# A minibinder against a Chloroflexota N-acetyltransferase

The binder covered a patch of this Chloroflexota N-acetyltransferase formed by two helices, a strand and nearby loops, where hydrophobic side chains lay among charged and polar ones. All structures were computed, and each change in binding was a model's assessment of the interface, not a measurement.

Target sequence: MANKPLTLRPYTPADQPACLAIFESNTPKYFHPTERLDFEQFLEKLPCPFFVVEMQEQIVGCGGYGTKPEGIIVLVWGMVHRNLHRQGIGTFLLQERIKIILQKTLATRVIVHTSQHSQDFFIRFGFRQTDFKPNYYAPGLHCVEMELALHSE

Starting binder: DEEEEEMTEEEIQVLVRVAEELLAEAEEAEAKAKEKAAKKIRRLRRRIMRLIRKILGDEDLSRRERTRYAKRLFKTQIQLYRVLIKAANERAAA

Predicted structure:
Amino acid sequence: MANKPLTLRPYTPADQPACLAIFESNTPKYFHPTERLDFEQFLEKLPCPFFVVEMQEQIVGCGGYGTKPEGIIVLVWGMVHRNLHRQGIGTFLLQERIKIILQKTLATRVIVHTSQHSQDFFIRFGFRQTDFKPNYYAPGLHCVEMELALHSE
Amino acid sequence: DEEEEEMTEEEIQVLVRVAEELLAEAEEAEAKAKEKAAKKIRRLRRRIMRLIRKILGDEDLSRRERTRYAKRLFKTQIQLYRVLIKAANERAAA
């Protein structure tokens, strides 16, 4: 079976329907439905760099990064269509975002707020849990804060 | 849950493909870099090539072992990206 190429490109407003469909495919397990309004407002304001992943001219994932005070970089709204999990799309999205962060910022660490269901993915790439907020998004849907150091000696 | 999940074959292959693209970029940068930076780039390129050969060529490795090598590959890619960016900035500043 031939490997299908993935590309990352900047989000444009024309991508909103596809990104919302990806969000919906990940509810309620990874996102609570009430977060849809938050994501819509994020896409409308576009306060930080945001990207889509294409496979065979279809948008299959999306995600961005933002700057918090003190020069901390945070990964935001990272998601892959529910039916396409575990096929390397999330890995590609993470690798490409880190490349851009290293090119565009002076950050030495990256944080993410994710659910308990995605925690193992980030652990595989060297993130470590730094905080835990039970039922933060909804009953049974917890917020896990995780951190990756971008430097090593 | 403290369970460490193995990467799927597809995840490992994507990680390797991104690393191979980085190697091509790094080869070009090595040729343009000053001696000290070129040596660092060469060392990291060689490490990445060895990791890729291990991941792709050793049929006796378990998925768990291949995941461990893939994690090391990911970390080494970050190191190489940093060196490439520094080398490019040094050239632009000259």
């Amino acid at each position: 079976m031939a490997n299908k190429p993935l590309t990352l490109r900047p989000y444009t407003p024309a991508d909103q329907p596809a990104c919302l469909a990806i969000f919906e495919s990940n509810t309620p397990k990874y996102f609570h439905p009430t977060e849809r309004l938050d994501f819509e407002q994020f896409l409308e304001k576009l306060p930080c760099p945001f990207f889509v992943v294409e496979m065979q001219e279809q948008i299959v994932g999306c995600g961005g990064y933002g700057t918090k005070p003190e020069g901390i970089i945070v990964l935001v709204w990272g998601m892959v269509h529910r039916n396409l999990h575990r096929q390397g799309i999330g890995t590609f999205l993470l690798q490409e975002r880190i490349k851009i962060i290293l090119q565009k910022t002076l950050a030495t660490r990256v944080i993410v707020h994710t659910s308990q269901h995605s925690q193992d993915f980030f652990i595989r790439f060297g993130f470590r849990q730094t905080d835990f907020k039970p039922n933060y998004y909804a009953p049974g849907l917890h917020c896990v804060e995780m951190e990756l150091a971008l430097h090593s000696e | 849950d403290e369970e460490e999940e193995e990467m799927t074959e597809e995840e490992i292959q994507v990680l390797v493909r991104v690393a191979e693209e980085l190697l091509a970029e790094a080869e070009e940068a090595e040729a343009k870099a000053k001696e000290k930076a070129a040596k660092k780039i060469r060392r990291l390129r060689r490490r990445i090539m060895r990791l890729i050969r291990k991941i792709l060529g050793d049929e006796d490795l378990s998925r768990r072992e291949r995941t461990r090598y893939a994690k090391r590959l990911f970390k080494t890619q970050i190191q190489l990206y940093r060196v490439l960016i520094k080398a490019a900035n040094e050239r632009a500043a000259a």

The 94-residue binder met the target through its N-terminal loop and its first and third helices. Each trial mutated the baseline, meaning the best design up to that point.

## Trial 1: L15E/K71D

Binder L15 packed on target T91 and F125, and binder K71 on target R124. The predicted hold on the target became looser. E15 only grazed its neighbors, while D71 still reached R124. A carboxylate probably made a poor cover for F125, although either mutation could have contributed.

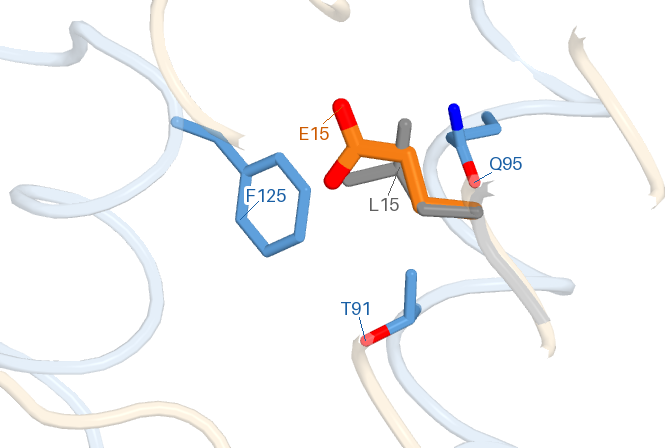
L15E beside target T91, Q95 and F125, with the old side chain gray, the new one orange and target residues blue. Dashes in these pictures mark polar contacts in a single prediction; the description keeps to bonds found in a majority of the models.

## Trial 2: V14Y/Y81E

Binder V14 rested on target G88 and F92, and binder Y81 on target K99 and L102. The variant was predicted to perform far worse than the baseline. It could not be placed reliably, so crowding by Y14 and loss of the ring at 81 remained conjectures.

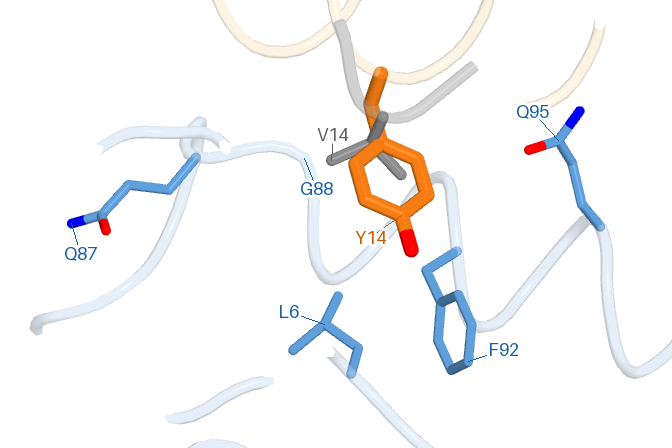
V14Y with target Q87, G88 and F92.

## Trial 3: M7K/E11M

Binder M7 lay against target R124 and F125, while binder E11 formed salt bridges with target R86 and R124. All told, modelled binding was weaker. M11 reached F125 but could not replace the salt bridges, and K7 sat against both arginines. The binder's loop lost its hydrogen bonds to R86, suggesting that added positive charge unsettled it.

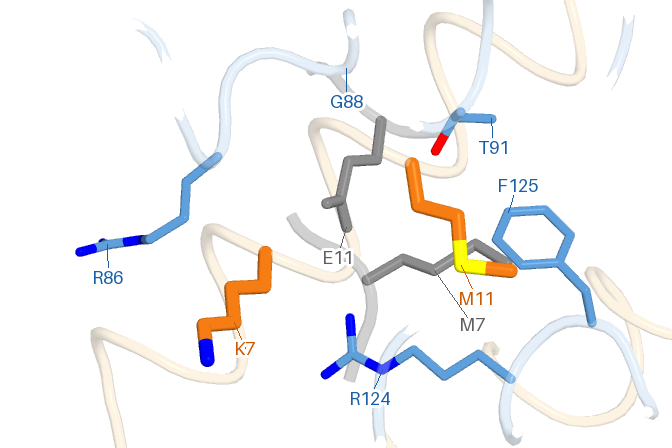
M7K/E11M with target R86, R124 and F125.

## Trial 4: V14N/R82I

Binder V14 touched target G88 and F92; binder R82 touched target L102 and H151 and hydrogen-bonded to the L150 backbone. The computed grip loosened. N14 lost F92, and I82 kept its packing without the hydrogen bond. Asparagine was probably too polar for the aromatic ring, but the effects were not separated.

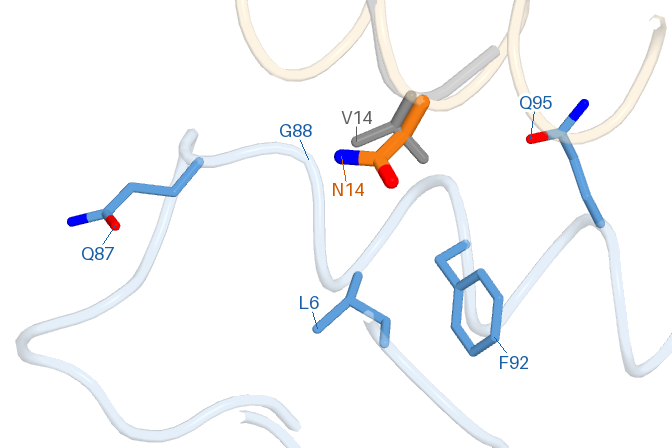
V14N with target G88 and F92.

## Trial 5: V18L/N89K

Binder V18 packed on target F92 and Q95, while binder N89 had no lasting contact. This variant was predicted to perform far better and became the baseline. L18 kept the same partners, and K89 stayed off the target. Leucine may have filled the space better or steadied the helix, but the contacts did not explain so large a gain.

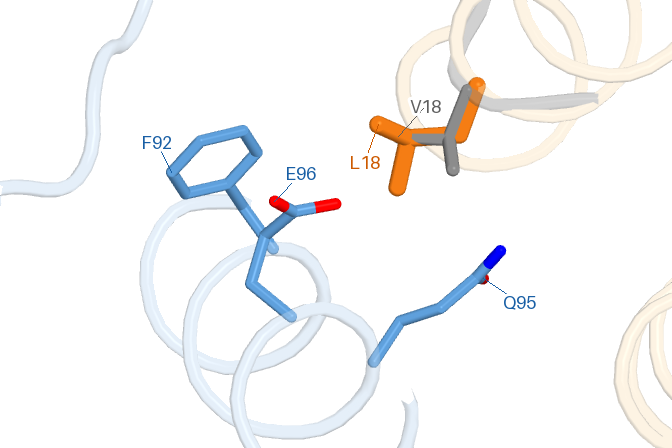
V18L with target F92, Q95 and E96.

## Trial 6: V14Q/Q77L

Binder V14 now touched target G88, T91 and F92, and binder Q77 hydrogen-bonded to target Q95. Overall, weaker binding was predicted. Q14 kept all three partners, but L77 hardly reached Q95. The lost hydrogen bond and an amide against F92 were both plausible costs.

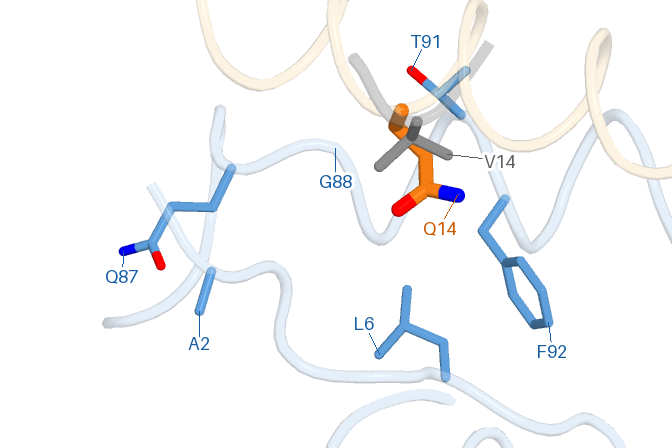
V14Q with target G88, T91 and F92.

## Trial 7: T8Q/V14W

Binder T8 hydrogen-bonded to the backbone of target R86, and binder V14 sat over target G88, T91 and F92. The modelled hold became far looser. W14 left T91 and reached target L6, while binder residues 6 and 8 both lost hydrogen bonds to R86. Tryptophan may have been too bulky, and glutamine too long to replace threonine's hydroxyl.

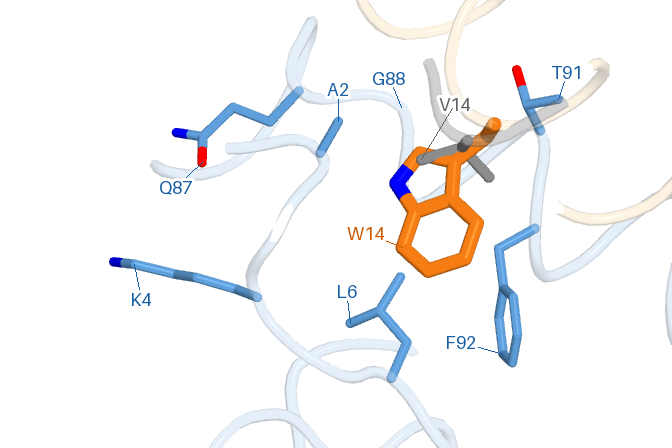
T8Q/V14W at position 14, with target L6, G88, T91 and F92.

## Trial 8: M7F/Y81H

Binder M7 contacted target R124 and F125, and binder Y81 contacted target K99 and L102. Predicted performance was on par with the baseline, which was retained. Both new rings kept those partners, suggesting that histidine could supply tyrosine's flat packing surface, unless the two effects cancelled.

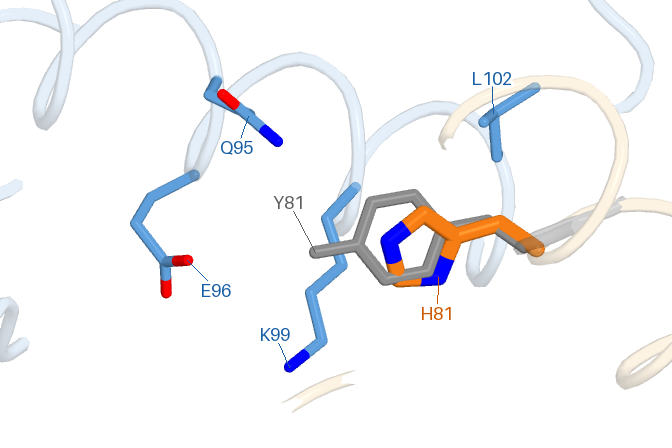
Y81H with target K99 and L102.

## Trial 9: L18G/R82K

Binder L18 covered target F92 and Q95, and binder R82 lay along target L102, L150 and H151. On balance, computed binding weakened. G18 lost F92, and K82 retained only L150, hydrogen-bonding to its backbone. Glycine probably left a gap and made the helix less stable.

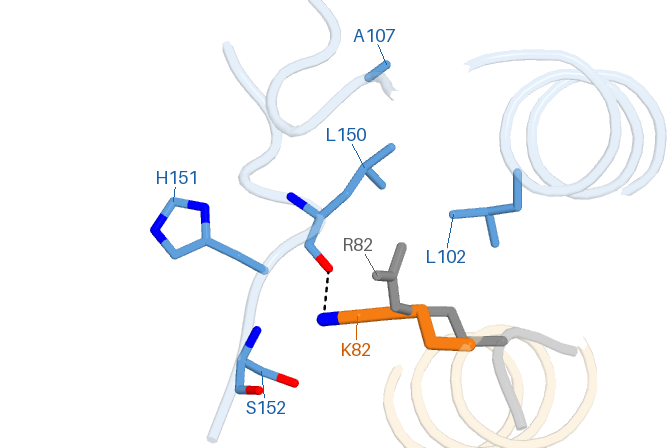
R82K with target L102, L150 and H151.

## Trial 10: Q77L/A93F

Binder Q77 hydrogen-bonded to target Q95, whereas binder A93 had no regular partner. The predicted hold was far looser. L77 again barely met Q95, and F93 stayed clear of the target. The repeat implicated the hydrogen bond, though the contacts did not account for the larger drop.

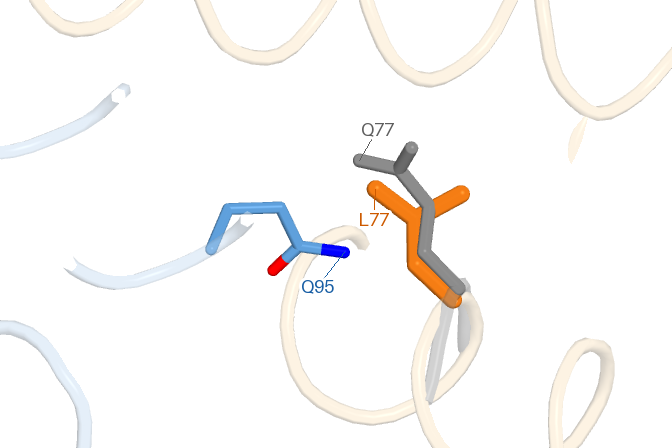
Q77L with target Q95.

## Trial 11: L18E/Q77M

Binder L18 packed on target F92 and Q95, the hydrogen-bond partner of binder Q77. The variant performed far worse than the baseline in the model. E18 kept its packing but brought a negative charge near target E96, and M77 touched Q95 without bonding to it. Repulsion and the missing bond probably added up.

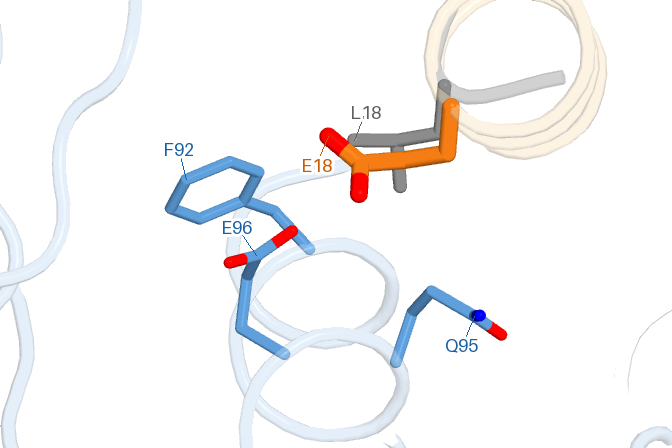
L18E with target F92, Q95 and E96.

## Trial 12: E5L/E10Q

Binder E5 formed salt bridges with target R86 and R124 but lay near acidic D120; binder E10 touched target A2 and Q87. Altogether, predicted binding was about the same, and neither mutation was kept. L5 packed on target D120 and I123, and Q10 kept its partners. The salt bridges seemed dispensable, perhaps because they were exposed to solvent.

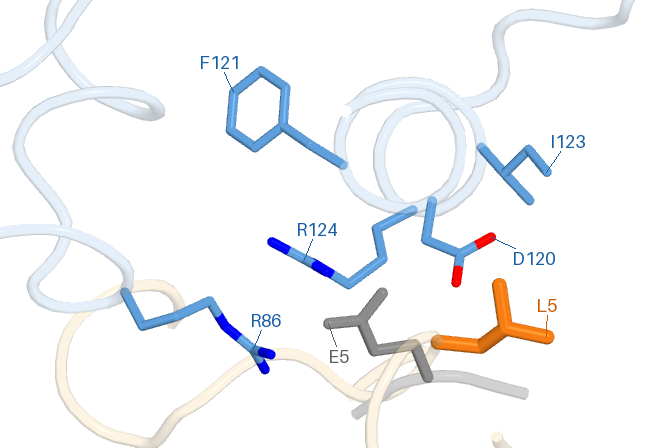
E5L with target R86, D120, I123 and R124.

## Trial 13: E6L/E25S

Binder E6 hydrogen-bonded through its backbone to target R86, and binder E25 paired with target K99. The computed hold was neither tighter nor looser, so the baseline stayed. L6 kept the bond, which needed no particular side chain. S25 lost the salt bridge, apparently at little cost.

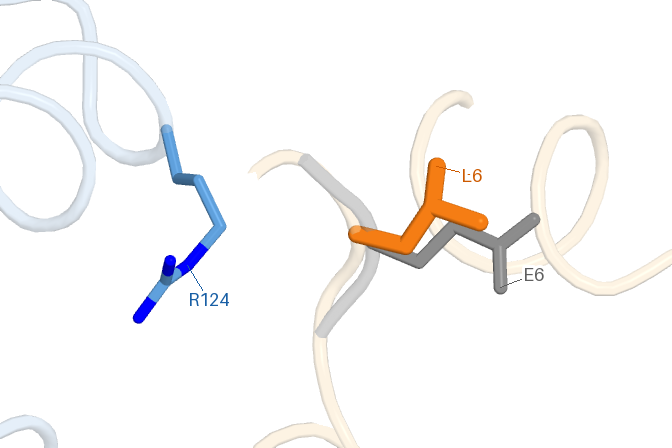
E6L with target R124.

## Trial 14: K71L/K75L

Binder K71 lay against target R124, and binder K75 had no persistent contact. The variant was predicted to outperform the baseline and replaced it. L71 packed on target F125, and L75 brushed target L148. Binder F74 and I78 gained contacts with target L148 and L150, respectively. Trading two charges for leucines probably extended the hydrophobic interface.

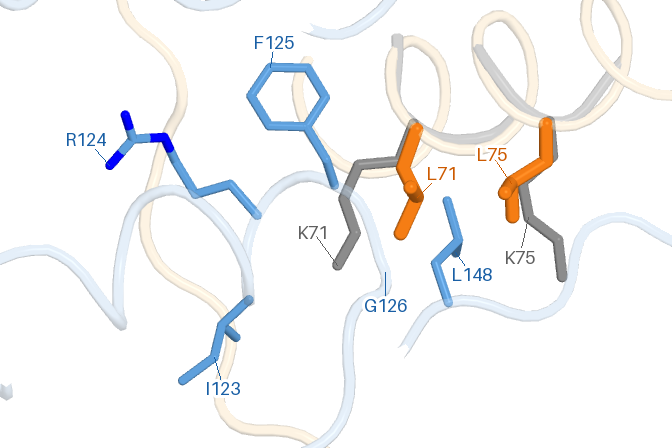
K71L/K75L with target R124, F125 and L148.

## Trial 15: Q79H/R82F

Binder Q79 touched target S152, and binder R82 packed on target L102 and H151 while bonding to the L150 backbone. In sum, modelled binding changed little, and the pair was dropped. H79 grazed target E153, and F82 touched only H151. Arginine therefore seemed replaceable here, despite the earlier losses in pairs containing R82I or R82K.

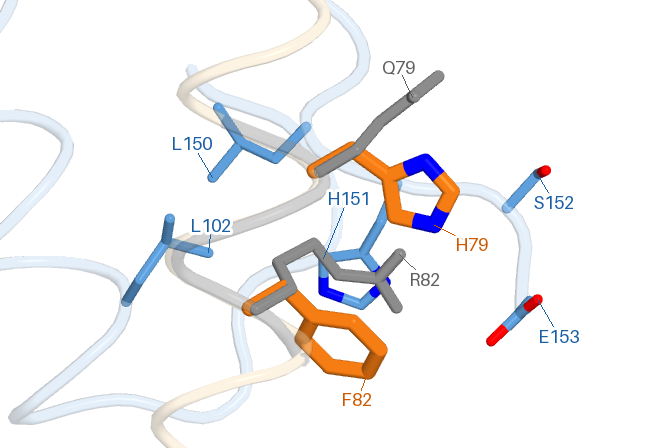
Q79H/R82F with target L150, H151, S152 and E153.

## Trial 16: E5R/L71A

Binder E5 sat near the like charge of target D120, and binder L71 on target F125. The predicted grip stayed about the same, and the baseline stood. R5 formed a salt bridge with D120, while A71 lost F125. Either these changes offset each other or neither mattered much.

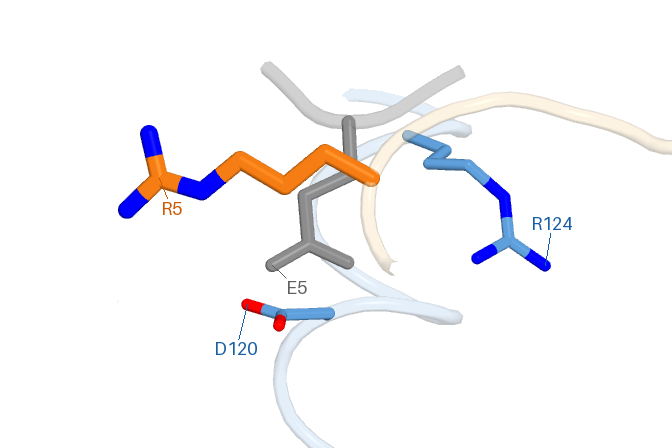
E5R with target D120 and R124.

## Trial 17: E6L/M7F

Binder E6 made a backbone hydrogen bond to target R86, and binder M7 packed on target R124 and F125. The variant was predicted to perform better and became the baseline. L6 and F7 kept those contacts, and binder E11 regained a salt bridge with R86. A more hydrophobic loop may have seated better, but both mutations had appeared in neutral pairs, so neither could be credited alone.

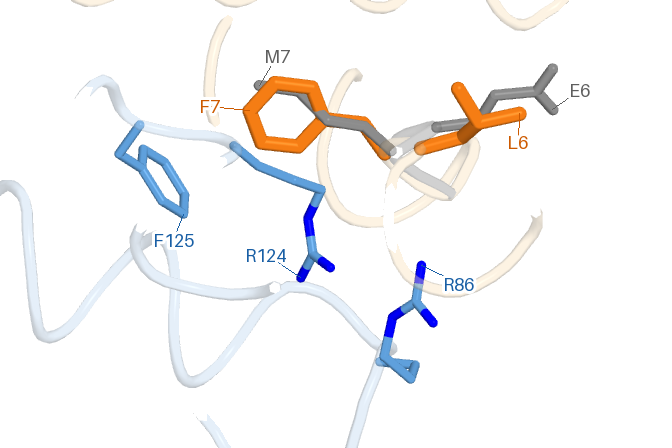
E6L/M7F with target R86, R124 and F125.

## The resulting design

The best design carried E6L/M7F/V18L/K71L/K75L/N89K. It had a confidently modelled interface and was predicted to bind far better than the starting binder.

Final binder: DEEEELFTEEEIQVLVRLAEELLAEAEEAEAKAKEKAAKKIRRLRRRIMRLIRKILGDEDLSRRERTRYALRLFLTQIQLYRVLIKAAKERAAA

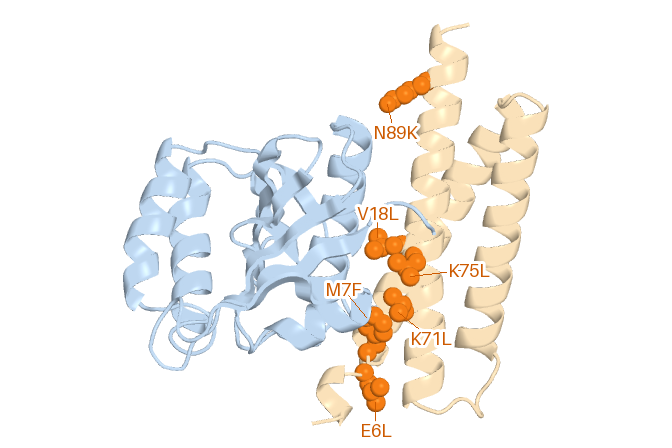
The final complex, with the target pale blue, the binder pale orange and side chains that differ from the start as orange spheres.

## What this target wants from a binder

Because mutations came in pairs, preferences at single positions were inferences. The predictions favored a hydrophobic center: compact valine at binder 14 over target G88 and F92, leucine at 15 on target T91, and leucine at 18 on target F92 and Q95. They also favored leucines at binder 71 and 75, near target F125 and L148. Binder F74, I78 and I85, never varied, continued this packing across target I98 and L102.

The polar contacts worth keeping were binder Q77 to target Q95, binder E11 to target R86 and R124, and binder T8 to the R86 backbone. Leucine and phenylalanine together suited binder 6 and 7, and a ring suited 81. Binder 5, 10, 25 and 79 appeared tolerant, and 82 accepted phenylalanine as well as arginine.

The predictions disfavored bulky or polar residues at binder 14, acids at 15 or 18, glycine at 18, lysine at 7 beside the target's arginines, and side chains at 77 unable to hydrogen-bond with target Q95.